Engineer: What surface does this minibinder cover on its target, a DNA-binding Lrp family transcriptional regulator from Rhodobacterales?

Target: MPDLDKTDQQILDLMKRDSRIPNSELAEQVGLSPSTCWRRVKALENAGVIRHYTVALDDARQGLGFGAIVHVRLTRHDPDQLAAFLRVVQNRQEIRACHATTGQADYHLHVVCADIEAYNVFLDQVLFRIPAVASAQTNVILRTIKV

Starting binder, 74 residues: SNNGNRYVVKMSELKPSEVEKEVEIFAKILDLNEKETELVRKVLKYFLGKGEKIEADKEKGSLRINFDKEIYRR

In silico complex, binder last:
């Protein structure tokens, strides 16, 4: 039963704003008993609609003052070289997102690190150590409008 | 190149003495505040000789540095 009803959607909307909302308050706002609300949330977790709980952190307050959207071009490469690139992407915390667009194995990274010196270290020791990588077009994030 | 919306500097042609002039040009094109201007200054100073080119696009409001691996690692 993967289909979400309106009550499930209301639960998710409230939890997206504050996942620490007490169950009794959540239940009241969506018109359920506390026990029914708890079961609904559990079912959403078990179905994988709620994948996990995490926190959003302020980058500046964490000392992360440099961000970029990086367009990585790959050389001609075999499947093993592509797999090595993707493994690095999966394992590096500086890389917050990586998307493959259609076409010639172009990848877009969202990279966040402490400052320009840290970004240079990332280029030198991480990105350009990957055999398949040919270039990095670094679009420096000047300001963030929405997260 | 220099149409009214784009400005490009080849990093191989940029002398250290010219960095501040280029920072002022980029700041004007992108309408940067003081903090953003300092970021651009650090980028230019730090990556002098390592990148292929740096460009500003006024219409997009973007700053891009092109790093070719061979040039970067020389």
């Amino acid at each position: 039963m993967p289909d979400l009803d309106k009550t499930d959607q209301q639960i998710l909307d409230l939890m997206k704003r504050d996942s620490r909302i007490p169950n009794s308050e959540l239940a009241e706002q969506v018109g359920l008993s506390p026990s029914t609300c708890w079961r609904r949330v559990k079912a959403l977790e078990n179905a994988g609609v709620i994948r996990h709980y995490t926190v959003a952190l302020d980058d500046a307050r964490q000392g992360l003052g440099f961000g970029a959207i990086v367009h990585v071009r790959l050389t001609r490469h075999d499947p093993d070289q592509l797999a090595a690139f993707l493994r690095v992407v999966q394992n590096r915390q500086e890389i917050r997102a990586c998307h493959a667009t259609t076409g010639q194995a172009d990848y877009h990274l969202h990279v966040v690190c402490a400052d320009i010196e840290a970004y240079n270290v990332f280029l030198d020791q991480v990105l350009f150590r990957i055999p398949a990588v040919a270039s990095a077009q670094t679009n420096v994030i000047l300001r963030t409008i929405k997260v | 190149s220099n149409n009214g919306n784009r400005y490009v500097v080849k990093m191989s042609e940029l002398k250290p003495s010219e960095v501040e002039k280029e920072v002022e040009i980029f700041a004007k094109i992108l309408d940067l505040n003081e903090k953003e201007t300092e970021l651009v200054r650090k980028v230019l100073k730090y990556f002098l000789g390592k990148g292929e080119k740096i460009e500003a696009d006024k219409e997009k409001g973007s700053l891009r540095i092109n790093f070719d691996k061979e040039i970067y690692r020389r």

Analyst: It covers a largely hydrophobic helical face, including target I116, L123 and F128, and pairs with the neighbouring target strand from A134 to V140. All structures and outcomes here are computed rather than measured, so real binding may differ.

Engineer: Binder K42 grazes target I116. What's the verdict on K42->R?

Analyst: Neutral, with predicted binding about unchanged. Arginine finds no lasting target contact, so exchanging these positive side chains probably matters little. K42 stays.

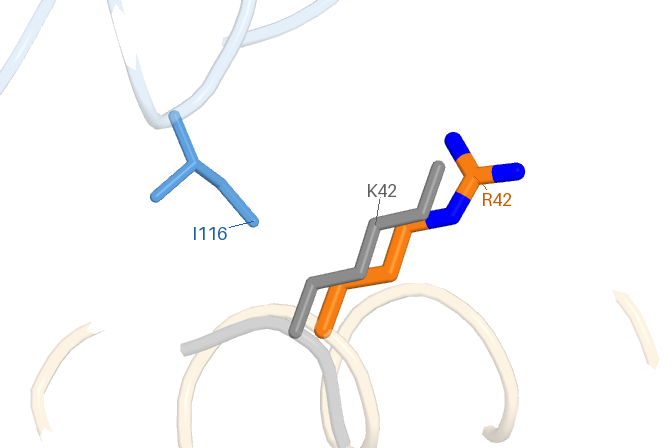
K42->R beside target I116, with the old side chain gray, the new one orange and target residues blue. Here and below, any dashes link polar atoms that lie close in one sampled model; the discussion ignores those that don't recur across predictions.

Engineer: Binder D68 brushes target A134 and S135. Binder Y72 rests against target L123, D124 and F128 and hydrogen-bonds to N120 and D124. Identify the impact of D68->V + Y72->G.

Analyst: Predicted binding strength decreases, so neither is kept. Valine meets target S135, but glycine makes no steady contact. Losing the aromatic ring is the likelier cause, though the swaps aren't separated.

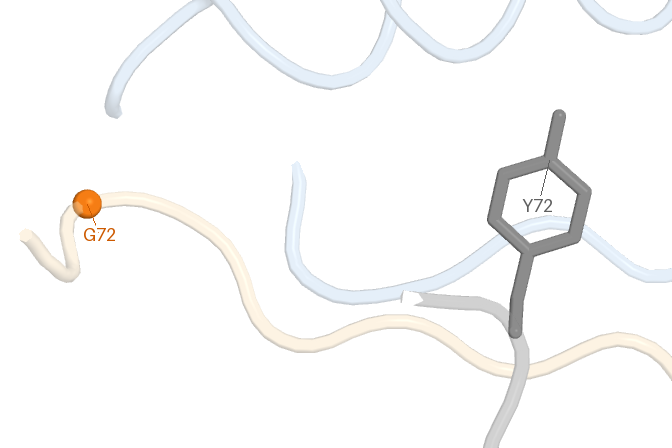
Y72->G, with the old binder laid onto the new pose.

Engineer: Binder N66 skims target A136 and Q137. I need at least the best design so far. Does N66->L clear that bar?

Analyst: Yes, it roughly matches it in prediction. Leucine lies against target Q137, a polar neighbour that probably offers little hydrophobic reward. N66 stays.

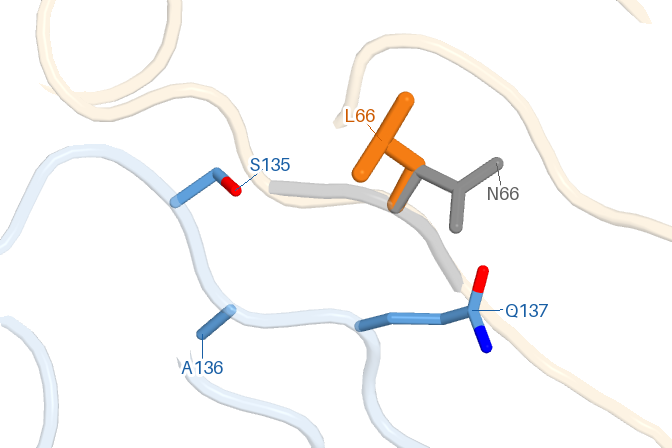
N66->L with target S135, A136 and Q137.

Engineer: Binder K69 leans on target F128, hydrogen-bonds to the backbone of I130 and V133, and pairs backbones with A134. Would I regret ordering K69->S?

Analyst: Probably; modelled binding gets worse. Serine contacts target F128 and A134 but seems too short to reach the loop. Binder R73 takes over those loop bonds, apparently without compensating. K69 stays.

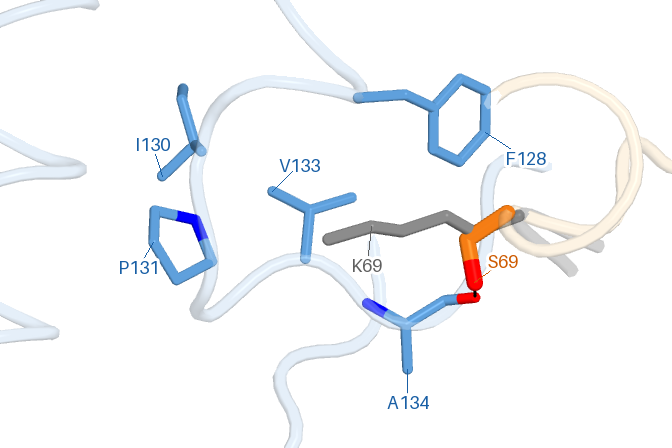
K69->S with target F128, I130, P131, V133 and A134.

Engineer: Binder V43 touches target I116, while binder L63 sits against target V140 and pairs with its backbone. Is V43->I + L63->F a gain or a loss?

Analyst: A predicted gain, making this mutant the best design so far. Both positions keep their contacts, with isoleucine also reaching target V140 and phenylalanine target L142. Larger hydrophobic side chains may fill the space better, but neither swap can be credited alone.

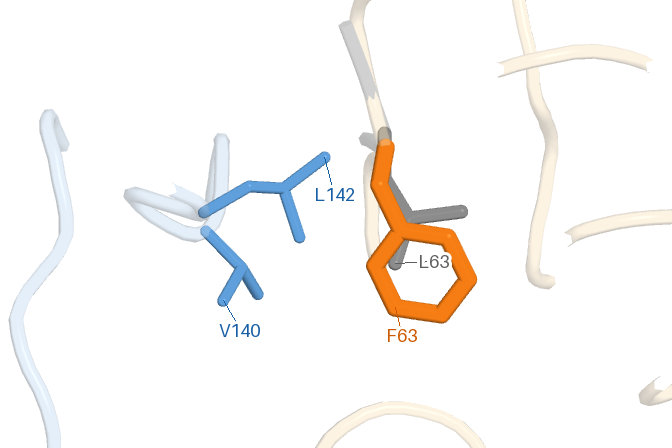
L63->F with target V140 and L142.

Engineer: In this new background, binder K69 also bonds to target F128's backbone. Briefly: K69->S and binding?

Analyst: It's predicted to impair it, so K69 stays. Serine keeps the backbone pairing with target A134 this time, which points to the lost lysine side-chain bonds as the cost in both mutants.

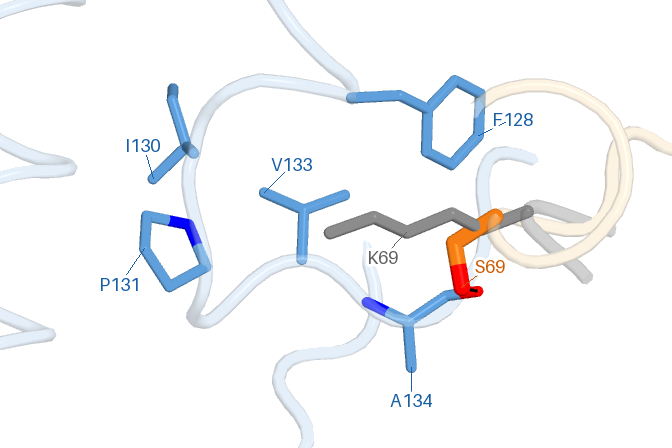
K69->S near target F128, I130, P131, V133 and A134.

Engineer: Binder Y46 lies across target I116, E117 and N120, hydrogen-bonding to the last. What's the verdict on Y46->L?

Analyst: Favourable: predicted binding improves, and the swap is kept. Leucine still touches target I116 and N120, without the hydrogen bond, and binder F47 gains contact with target N120 and L123. A smaller neighbour may let that ring settle in.

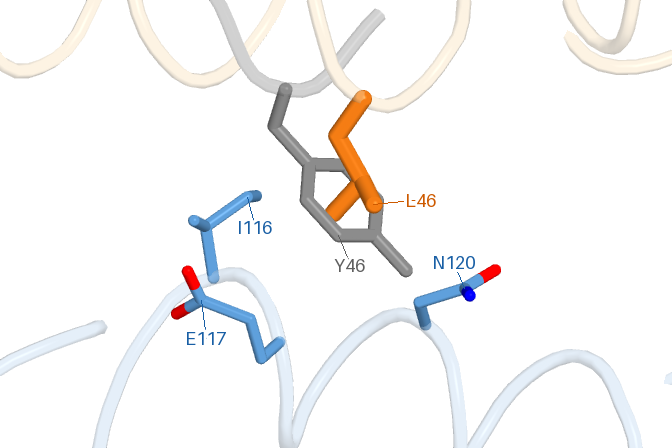
Y46->L with target I116, E117 and N120.

Engineer: Binder G61 only just reaches target L142. Identify the impact of G61->E.

Analyst: Computed binding strength is essentially unaffected. Glutamate merely brushes target R143, so the opposite charges apparently form no useful pair. G61 stays.

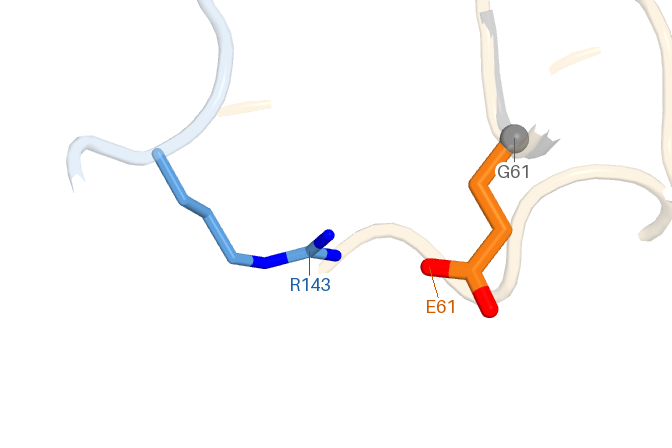
G61->E with target R143.

Engineer: Binder F47 nestles against target I116, N120 and L123. Does F47->V at least equal the best design so far?

Analyst: No, it's predicted to fall far short. Valine has no stable target contact and probably leaves a gap where the ring sits. F47 stays.

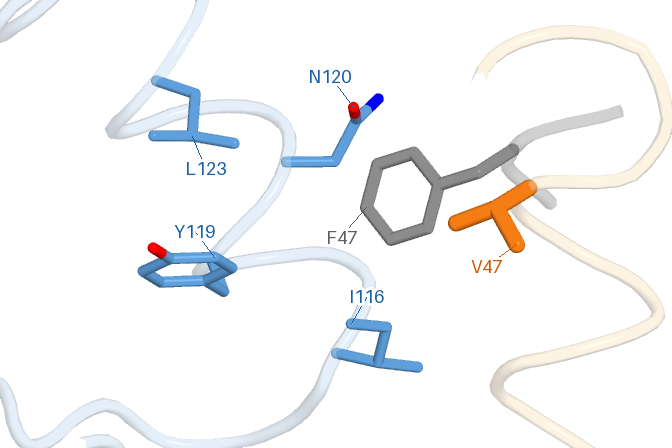
F47->V with target I116, Y119, N120 and L123.

Engineer: Binder G51 sits in a loop with no regular target contact. Is G51->A something I'd regret ordering?

Analyst: No, it improves predicted binding and is carried forward. Alanine makes no steady contact either, though binder R64 gains a hydrogen bond to target N139, and binder I65 settles against target T138 and V140. Direct contacts don't explain it; alanine may stiffen the loop and steady the binder's strand.

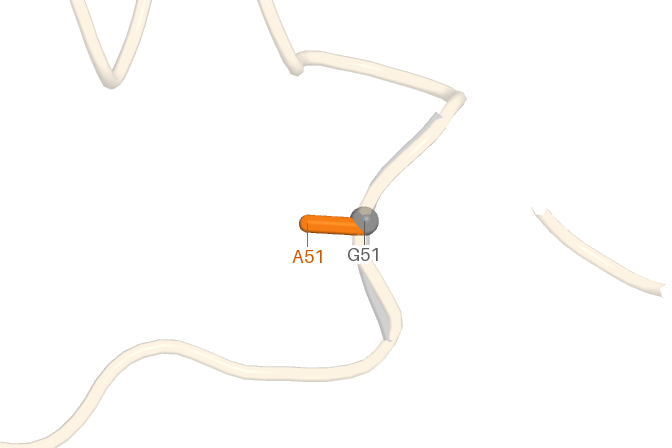
Close-up of G51->A in the binder.

Engineer: Binder K69 bonds to the target loop at I130, P131 and V133, while binder Y72 engages target N120, L123, D124 and F128. Is K69->W + Y72->W a gain or a loss?

Analyst: Seemingly a loss, as modelled, so both are dropped. Binder W69 touches target F128 and A134 but lacks the loop bonds. Binder W72 keeps similar packing and bonds to target D124, but no longer to N120. Losing lysine fits the serine results, though either swap could contribute.

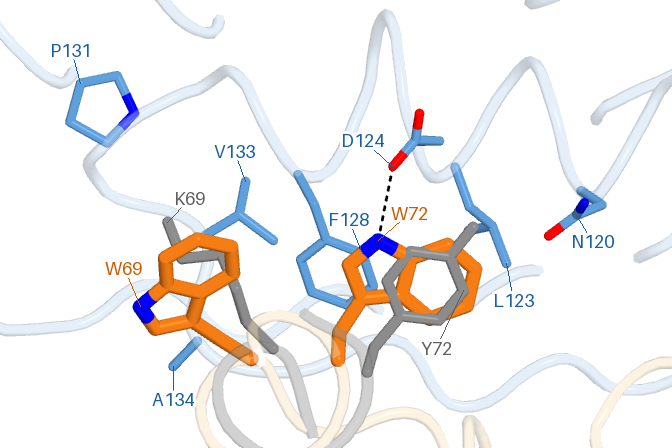
K69->W + Y72->W with target N120, L123, D124, F128, P131, V133 and A134.

Engineer: Binder F67 sits among target L123, F128, A136 and T138, pairing backbones with A136. Briefly: F67->Y and binding?

Analyst: It severely impairs predicted binding. Tyrosine keeps those contacts and even hydrogen-bonds to target T138, so they don't explain the drop. Burying a hydroxyl in this mostly nonpolar pocket may cost more than the bond repays. F67 stays.

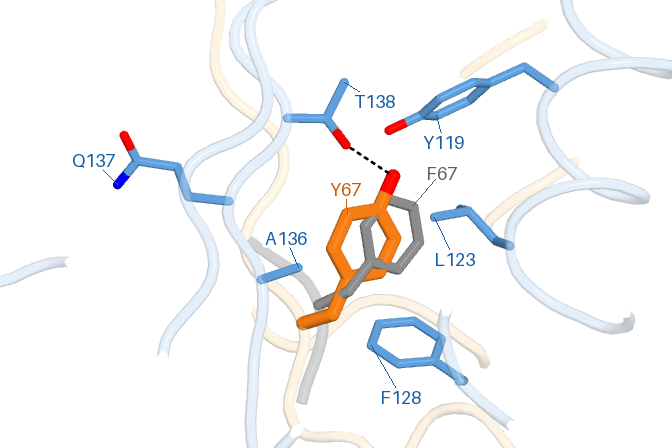
F67->Y with target Y119, L123, F128, A136, Q137 and T138.

Engineer: Back to binder F47, against target I116, N120 and L123. What's the verdict on F47->S?

Analyst: Unfavourable, with much weaker predicted binding, so it's dropped. Like valine, serine loses the ring's contacts, suggesting that a short side chain can't fill this site, whatever its polarity.

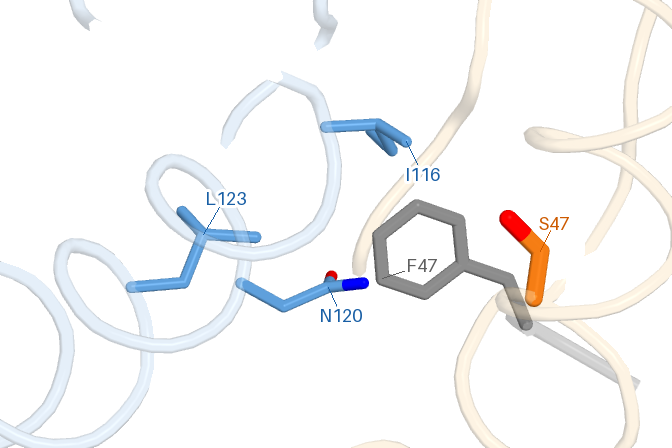
F47->S with target I116, N120 and L123.

Engineer: Binder N66 still lightly touches target A136 and Q137. Identify the impact of N66->D.

Analyst: Expected binding strength is about the same. Aspartate grazes the same residues, and its charge probably remains in water. N66 stays.

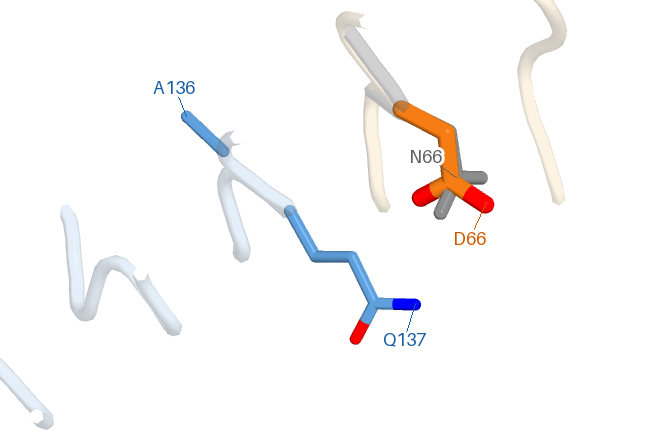
N66->D with target A136 and Q137.

Engineer: Binder E36 forms a salt bridge with target R143. Is the E36->Q mutant at least as good as the best design so far?

Analyst: Yes, it's predicted to roughly match it. Glutamine bonds to target L142's backbone instead, perhaps an even trade. E36 stays.

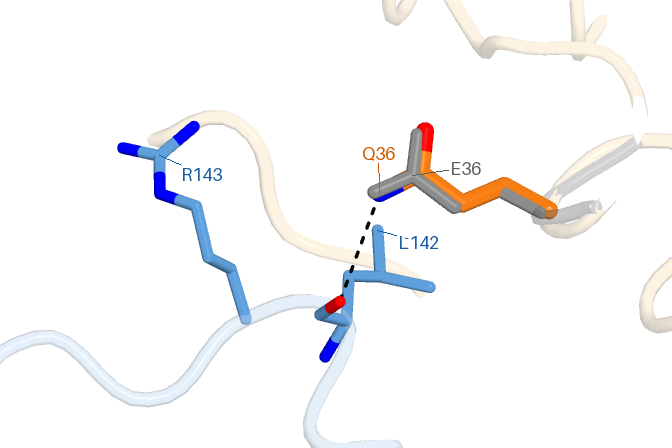
E36->Q with target L142 and R143.

Engineer: Binder F47 and Y72 both contact target N120 and L123, the former also reaching I116 and the latter D124 and F128. Would I regret ordering F47->Y + Y72->R?

Analyst: Probably; predicted binding gets far worse, so neither is kept. The new tyrosine hydrogen-bonds to target N120 but leaves L123, while arginine forms a salt bridge with target D124. Added polarity may suit this hydrophobic patch poorly, though the blame can't be divided.

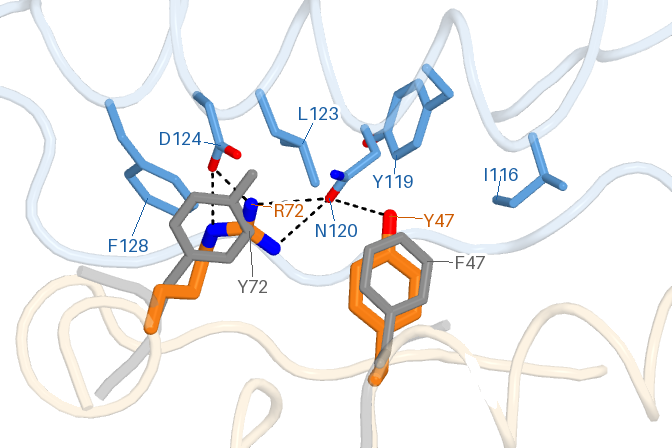
F47->Y + Y72->R with target I116, Y119, N120, L123, D124 and F128.

Engineer: With binder E36 still paired to target R143, is E36->M a gain or a loss?

Analyst: Seemingly neither; a predicted wash. Methionine gives up the salt bridge and rests on target L142. Together with glutamine, that suggests the charge is dispensable. E36 stays.

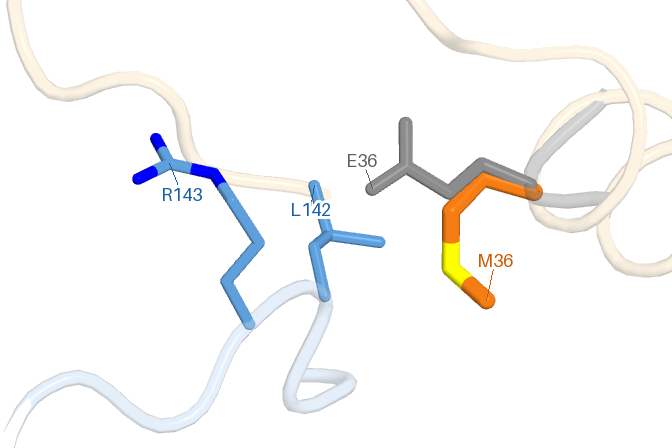
E36->M with target L142 and R143.

Engineer: Which design is best overall?

Analyst: The one carrying V43->I + Y46->L + G51->A + L63->F. It's predicted to bind far better than the start, with a confidently modelled interface.

Its sequence: SNNGNRYVVKMSELKPSEVEKEVEIFAKILDLNEKETELVRKILKLFLGKAEKIEADKEKGSFRINFDKEIYRR

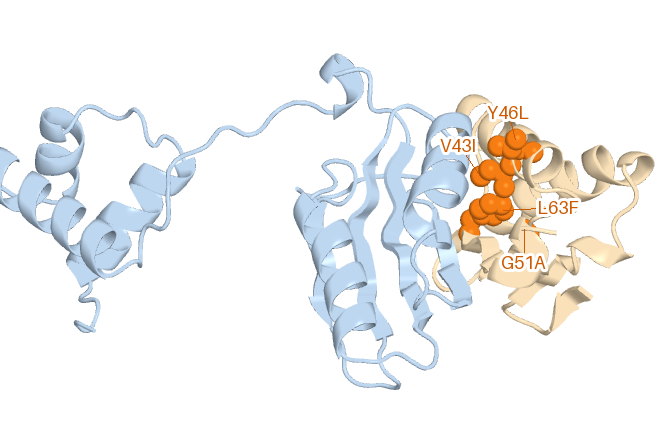
The final complex, with the target pale blue, the binder pale orange and side chains that differ from the start as orange spheres.

Engineer: So what does this target want from a binder?

Analyst: The predictions favour a strand that pairs with the target's backbone through binder positions 63, 65 and 67, beside well-fitted hydrophobic side chains. They favour phenylalanine at binder 47 and 67, around target L123, and lysine at binder 69 to reach the target loop's backbone. Binder Y72 looks worth keeping, though it never changes alone. Leucine at binder 46, alanine at 51, and I43 together with F63 are also preferred, while binder 36, 42, 61 and 66 tolerate the swaps tried.

They argue against shrinking binder F47, replacing K69 or adding a hydroxyl to F67. On this surface, a new hydrogen bond or salt bridge isn't expected to make up for a poorer hydrophobic fit.